A nanobody against an EspG family protein

The target is an ESAT-6 protein secretion system EspG family protein from Pseudonocardiaceae.

Target sequence: MLEHQEILRTRTLVRLLQRTGTEPHATLEKGATWYSREALQQIDAEIHAELARVGLANENGVHPDLLATVEAIGHPELEFYGWISGLHDGAPVDLSVLAGSGRGEAFTLVNNEAAGVVVLASVPARELVDAFLLQLPQQSPANAHALSVPKAKVEGRKGESLSEDSLMRSEVPDAAQRELNEFKRIMGLERTGGGQLYVAARNRSGQRQRAEKPITYLDTAEGRWLVEETPGTGEPMLAAAPATPELLRSRLREAQRTLAD

Starting nanobody, numbered sequentially along the chain: EVQLVESGGGLVQPGGSLRLSCAASGFISAIYLVIGWVRRAPGKGEELVAYIDLVDGDTWYADSVKGRFTISADISKNTAYLQMNSLRVEDTAVYYCARGRYASTDVDSWSYWGQGTLVTVSS

Folding the sequences together gives this model.
Amino acid sequence: MLEHQEILRTRTLVRLLQRTGTEPHATLEKGATWYSREALQQIDAEIHAELARVGLANENGVHPDLLATVEAIGHPELEFYGWISGLHDGAPVDLSVLAGSGRGEAFTLVNNEAAGVVVLASVPARELVDAFLLQLPQQSPANAHALSVPKAKVEGRKGESLSEDSLMRSEVPDAAQRELNEFKRIMGLERTGGGQLYVAARNRSGQRQRAEKPITYLDTAEGRWLVEETPGTGEPMLAAAPATPELLRSRLREAQRTLAD
Amino acid sequence: EVQLVESGGGLVQPGGSLRLSCAASGFISAIYLVIGWVRRAPGKGEELVAYIDLVDGDTWYADSVKGRFTISADISKNTAYLQMNSLRVEDTAVYYCARGRYASTDVDSWSYWGQGTLVTVSS
């Protein structure tokens, strides 16, 4: 376990993963660049100097706690991960986040591809989902109640309001039509951020299984919204709900449970 | 929410030393990769004194303080330090901790600022 968070160049972590014979996780920049043996020797020397400066390497090699965390990153048994966008100090930022566990290690990894850096930390395995959610930009949930509308009414080429008579609608508002209009209004709000969050785990055969659908949230001036498709009785529904930390945790744990068997 | 809180200012005689601290609170370390110190002397504009890049440990110092001041950071405590030695009367200023996305000598490029700590150098 790492004693504290570390800031490393992304290439350093990718190279350490390559040295263990594993392909980097999708949240890391792919190491598709081929290097000669001489170039790899220079890269490894630069990596060693970087790690030595922060106490993660010495004459005996890379620190064992870092190597153990790198092994867990390369072979996670459980993963919560995603791609996150937002505004910080008025400027856009895009991050990828991985919180994973395996082989007695649990960690969080925040990758800023534009800056070429990763932030890596060890965490208690029992706190993994909460450690993952802490990496999201801080944003209040929307101050509203949840909405649920038929998917066909939002996306369909045949979609129409529940009322076909606009004169009658203006005199006697339809609650279902008001809910649809509010859903469309929310989906039309300007985004200040958002994210797509995934869960994956290894089954008993060691095969990685990912939950089919991401958990998607949107950040707006009105707050954070969870947006999801749910099976309706008879047809698919689209939902928008205030994305509290509790709701996001619940959805991530539900997705994890679909992978248990 | 990022917050920067400076401490360690005070009154000191010429030739003395002070150590300023800047405690940061926040968990978006992957974005704000540079910490610096800016000072504002009475009747003068803002001057970038020093910065440190958290990724590689590279430092920069203004000519007015080079050799006398040392910037450092403890990432585990989310804290930066400015060790000020051989202090002079002209070092009297309010010292602000600042945090930014990239290294720059342009004071306007820094994203977050503390409230400042006063350093007075006089006999």

Every structure, outcome and effect on binding described here is a computational prediction, not a measurement.

Design 1. Two neighboring replacements in the binder's CDR1, I31->L and Y32->S, together rank worse than the start. Originally I31 rests against target H88, V93 and L95, while Y32 only grazes target H88 and D89. The variant has no reliable placement on the target, so its new contacts are unknown. Leucine moves a side-chain branch and serine removes a ring, and either could be responsible. The start remains the working design.

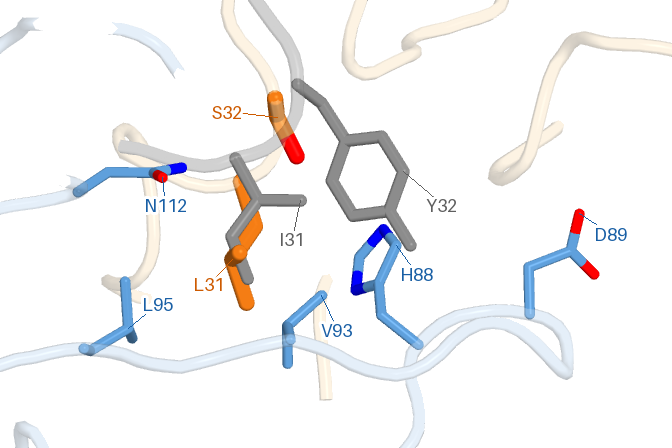
I31->L and Y32->S, with old side chains in gray, new ones in orange, and target H88, D89, V93, L95 and N112 in blue. Throughout, dashed lines are the polar contacts of just the one model drawn; the discussion ignores those that don't recur across predictions.

Design 2. The replacement S111->R, in CDR3, is disfavored by the calculation. Serine makes a hydrogen bond to D89 in a target loop, whereas the arginine variant cannot be positioned with confidence. A positive charge near an aspartate looks attractive on paper, but arginine may be too long for a spacing that suits a small hydroxyl group.

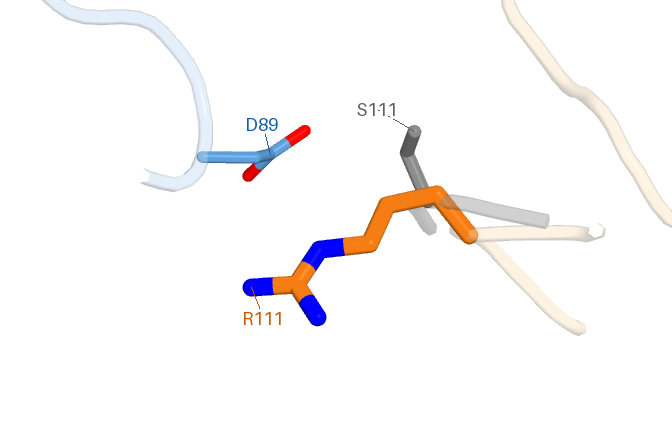
S111->R beside target D89.

Design 3. With R101->Y, also in CDR3, the design ranks far worse. The arginine hydrogen-bonds to the backbone of target H88, A91 and P92, and no dependable complex emerges with tyrosine. Arginine carries several hydrogen-bond donors on a flexible stem, an arrangement that a rigid ring with one hydroxyl probably cannot imitate.

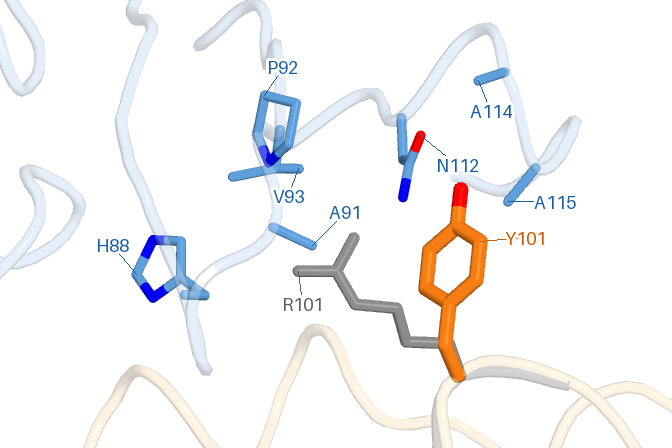
R101->Y, with the variant laid onto the earlier design's pose, near target H88, A91, P92 and neighboring residues.

Design 4. Shortening a CDR1 side chain by I31->V ranks far better, and this becomes the working design. Valine meets the same target residues as isoleucine did, H88, V93 and L95, so the visible differences lie elsewhere. Binder I28 gains a backbone hydrogen bond to target Q5 and packing against target V119. Binder R101 trades its hydrogen bond to the target H88 backbone for a salt bridge with target D89. Removing one carbon may let the loops settle differently while preserving the hydrophobic contact.

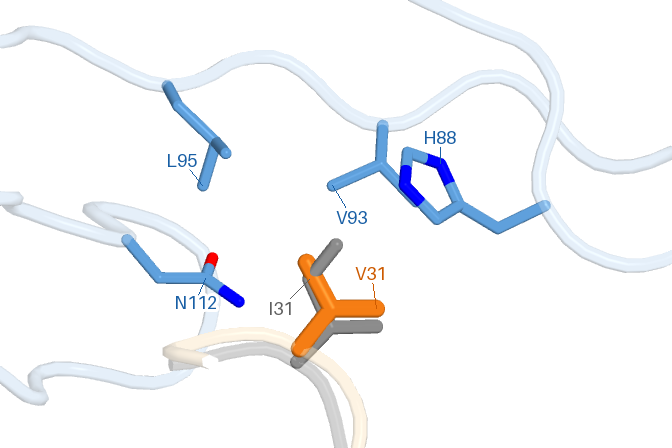
I31->V among target H88, V93, L95 and N112.

Design 5. In CDR2, D56->F ranks worse than the working design. The aspartate, which forms a salt bridge with target R9 in the starting complex, by now only brushes target R9 and R53. The phenylalanine variant adopts a different pose, with its ring against target M187, E228 and L238. An exposed aromatic ring may prefer that more hydrophobic patch, but these contacts belong to another arrangement and do not add to the existing interface.

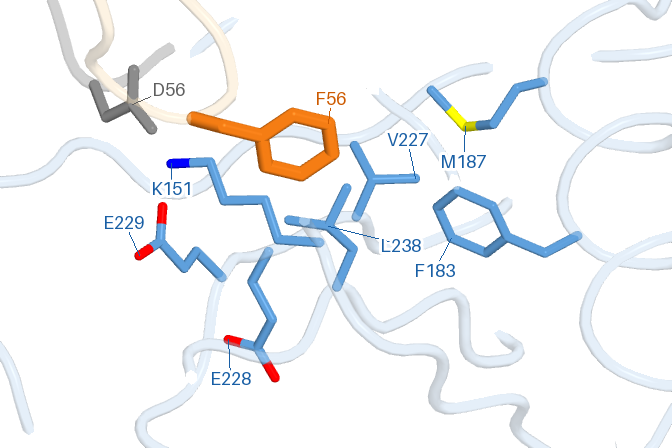
D56->F, with the old binder laid onto the new pose, near target M187, E228, L238 and neighboring residues.

Design 6. The calculation strongly disfavors L54->F in CDR2. Leucine lies against I7 on a target strand, a contact between two aliphatic side chains. With phenylalanine, the binder's position becomes uncertain. The ring is also hydrophobic, so its greater bulk or flat shape is the likelier difficulty.

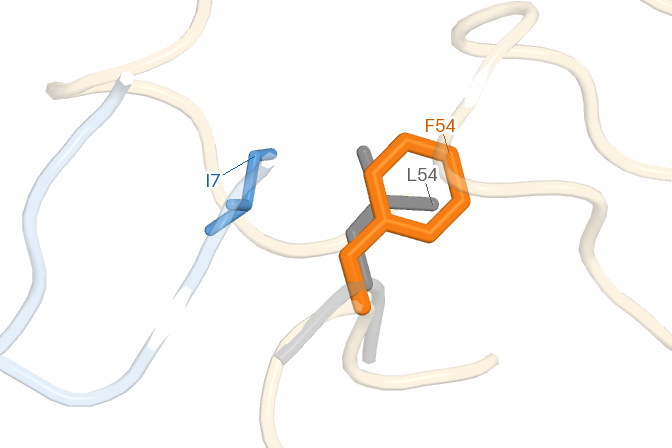
L54->F next to target I7.

Design 7. Removing the same side chain, by L54->G, also ranks far worse. Glycine has nothing to put in place of leucine's contact with target I7, and it makes the backbone more flexible. No trustworthy pose results. Read alongside design 6, this suggests that the position needs a side chain of fairly particular size and shape.

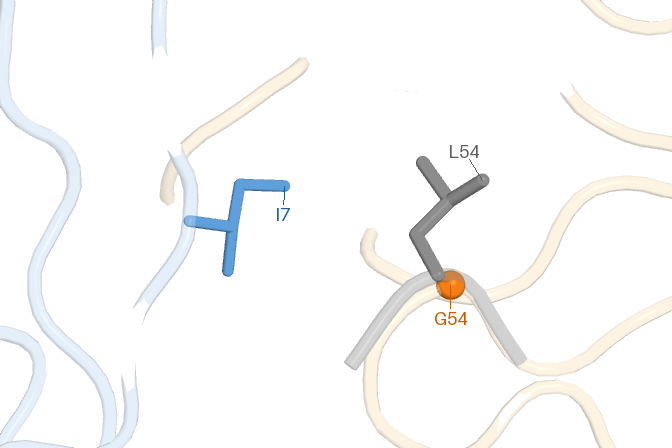
L54->G next to target I7.

Design 8. Back in CDR1, A30->Y is strongly disfavored. Alanine's methyl group sits against target V110, and the residue makes a backbone hydrogen bond to target N112. The tyrosine variant finds no convincing placement. A backbone hydrogen bond requires a close approach, so there is probably little room for a large side chain against this target strand.

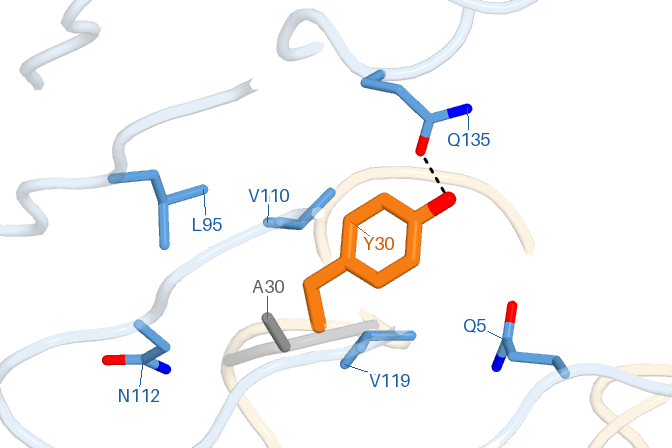
A30->Y with target Q5, L95, V110, N112, V119 and Q135.

Design 9. The CDR2 replacement G57->W ranks better and is carried into the working design. Glycine hardly reaches target R53, whereas tryptophan lies against R53 and V54 on a target helix. Its broad ring plausibly suits both the valine and the long stem of the arginine. Elsewhere, binder Y32 gains a hydrogen bond to target D89, and binder V55 loses its backbone hydrogen bond to target R53. The gains appear to outweigh that loss.

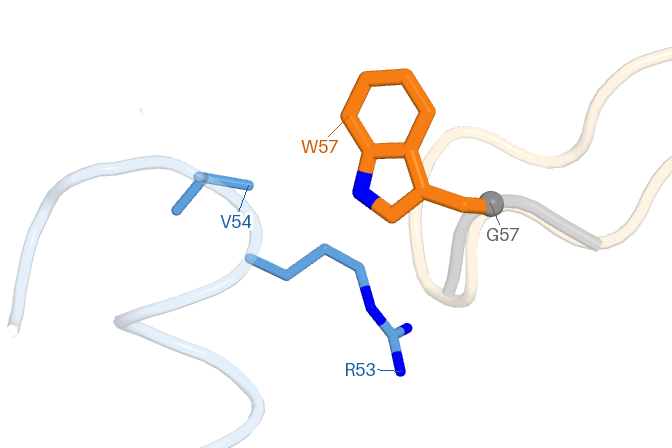
G57->W beside target R53 and V54.

Design 10. Combining A30->L in CDR1 with D58->S in CDR2 gives a design that ranks far worse. Beforehand, A30 holds its contacts with target V110 and N112, and D58 has no lasting partner on the target. Afterward, the complex is too uncertain to interpret. Crowding at position 30 would agree with design 8, although the two replacements are not separated here.

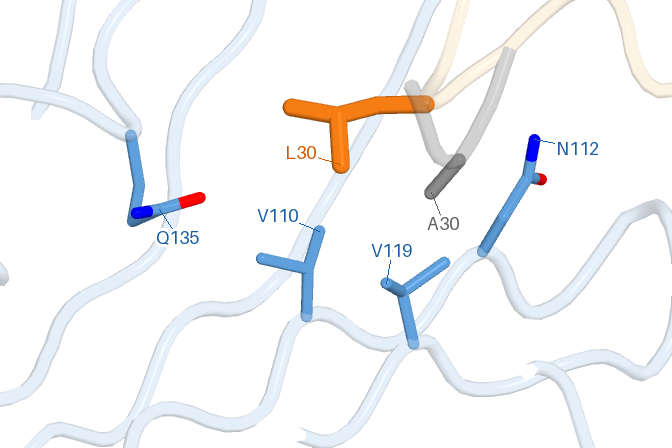
A30->L with target V110, N112, V119 and Q135.

Design 11. Exchanging isomers in CDR1, I28->L, ranks worse. Both residues make a backbone hydrogen bond to target Q5 and nestle against target Q5, I7 and V119. Binder Y32 loses its hydrogen bond to target D89, while binder F27 picks up contact with target Q5, and binder R101 gains packing against target H88 and a hydrogen bond to its backbone. These mixed changes do not clearly explain the decline.

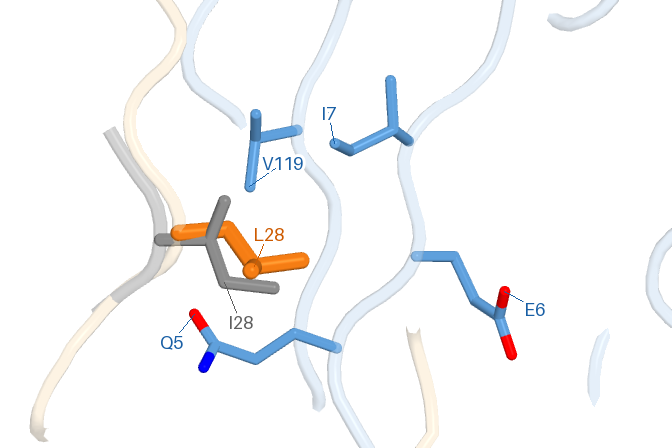
I28->L among target Q5, E6, I7 and V119.

Design 12. Restoring the original CDR1 residue, V31->I, leaves the ranking about the same, and the working design keeps valine. Either side chain contacts target H88, V93 and L95, though with isoleucine binder Y32 loses its hydrogen bond to target D89. The large advantage of valine in design 4 does not reappear. The binder now carries W57, which suggests that a replacement's value can depend on the rest of the sequence.

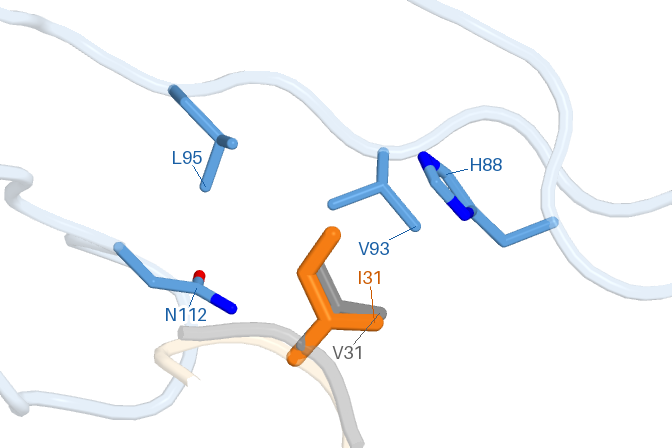
V31->I among target H88, V93, L95 and N112.

Design 13. The pair A30->Y in CDR1 and L54->M in CDR2 is heavily disfavored by the calculation. In the working design, A30 engages target V110 and N112, and L54 meets target I7. The variant yields no reliable geometry to compare. Since A30->Y alone ranks far worse in design 8, it could account for this result, and little can be concluded about methionine at position 54.

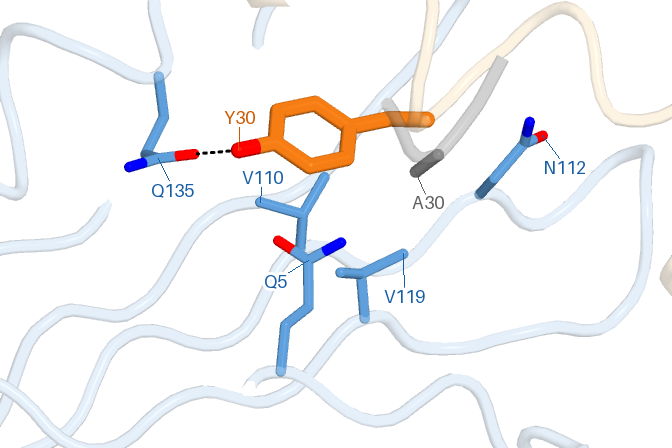
A30->Y with target Q5, V110, N112, V119 and Q135.

Design 14. Putting proline into CDR3, R101->P, ranks worse. At this stage the arginine only skims target H88, D89 and A91. Proline makes no persistent contact, although binder Y102 gains packing against target A115. So little direct contact is lost that the cause may be the missing positive charge near target D89, or proline's restriction of the loop backbone.

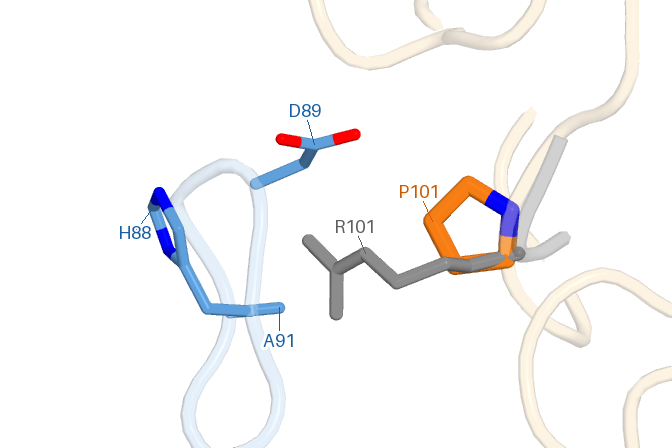
R101->P near target H88, D89 and A91.

Design 15. The ranking is essentially unchanged by S109->D in CDR3, and the replacement is not kept. Neither serine nor aspartate is in sustained contact with the target, which probably explains why adding a charge here matters so little.

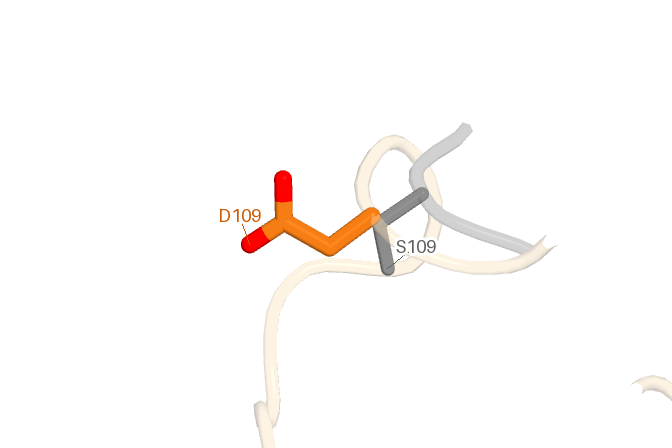
S109->D, with no target residue close enough to be drawn.

Design 16. Together, I28->L in CDR1 and Y112->D in CDR3 are favored by the calculation, and both enter the working design. L28 lies along target Q5, E6 and I7, without isoleucine's backbone hydrogen bond to Q5 or its contact with target V119. Binder Y112 has no regular target partner, D112 comes only lightly against target D89, and binder Y32 loses its packing against target H88. Because I28->L alone ranks worse on the same background in design 11, Y112->D makes the difference, either by itself or in concert with leucine. The contacts do not show why, particularly as two aspartates would ordinarily repel.

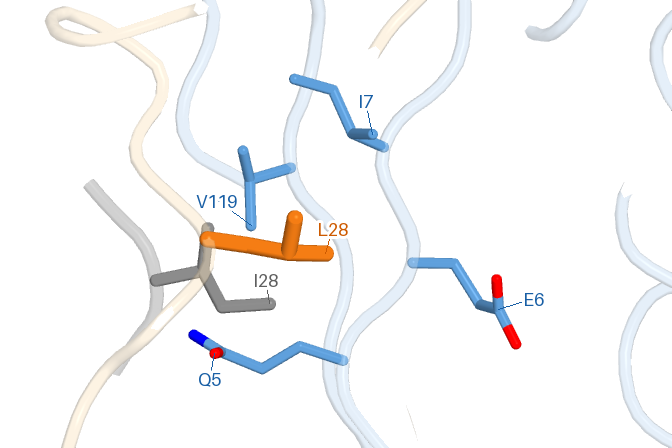
I28->L alongside target Q5, E6, I7 and V119.

Design 17. Moving a side-chain branch in CDR2, L54->I, ranks worse. Leucine now makes only glancing contact with target I7, and isoleucine packs against it more fully. However, binder L28 loses its contacts with target Q5, E6 and I7. Binder positions 28 and 54 both reach I7, so a closer fit at one may come at the expense of the other.

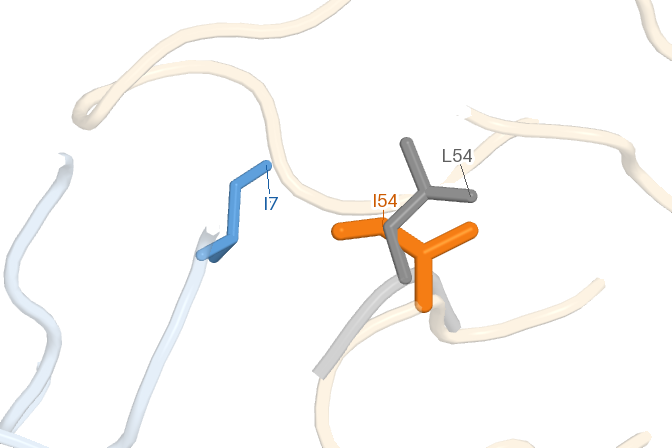
L54->I next to target I7.

The best design overall is design 16, which carries I28->L, I31->V, G57->W and Y112->D. It ranks far better than the start, and its interface is predicted with confidence.

Its sequence: EVQLVESGGGLVQPGGSLRLSCAASGFLSAVYLVIGWVRRAPGKGEELVAYIDLVDWDTWYADSVKGRFTISADISKNTAYLQMNSLRVEDTAVYYCARGRYASTDVDSWSDWGQGTLVTVSS

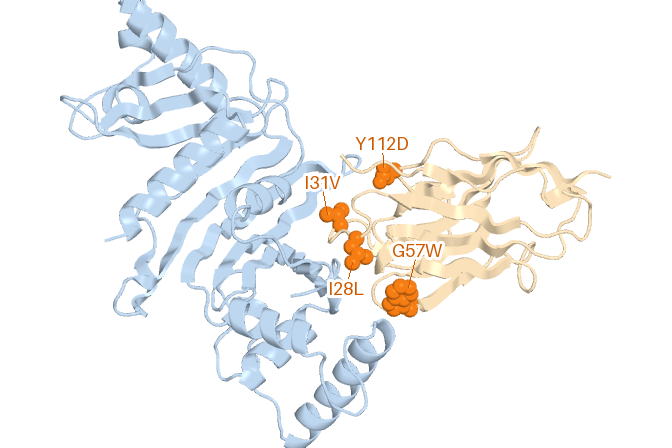
The whole final complex, with the target in pale blue, the binder in pale orange and the side chains that differ from the start as orange spheres.

Against this target, the predictions favor a CDR1 that lays compact hydrophobic side chains on the target's strands and adjoining loops. Alanine suits binder position 30, against target V110 and N112. Position 31 takes a beta-branched residue against target H88, V93 and L95: valine, or about equally isoleucine in the W57 background tested. Binder L33 covers target V117, and an aliphatic residue at position 28 follows target Q5 to I7, with leucine favored only in the company of binder D112.

In CDR2, the predictions favor leucine at position 54 and the large ring of tryptophan at 57, against target R53 and V54. Between them, binder V55 contacts target I7, R9 and V117, and binder D56 forms a salt bridge with R9. Target D89 takes hydrogen bonds from the hydroxyl-bearing binder residues Y32 and S111. Arginine is preferred at binder position 101, although it is not among the main final contacts. The framework adds contacts that no replacement tests, from E1 to target Q138 and from I75 and S76 to target H4.

The changes to avoid in the binder, according to the predictions, are bulk at position 30; phenylalanine, glycine or isoleucine at 54; phenylalanine at 56; tyrosine or proline at 101; and arginine at 111. Overall, they favor modest, closely fitted side chains on the target's strands, hydrogen-bond donors near its D89, and added aromatic bulk at the helix bearing its R53 and V54.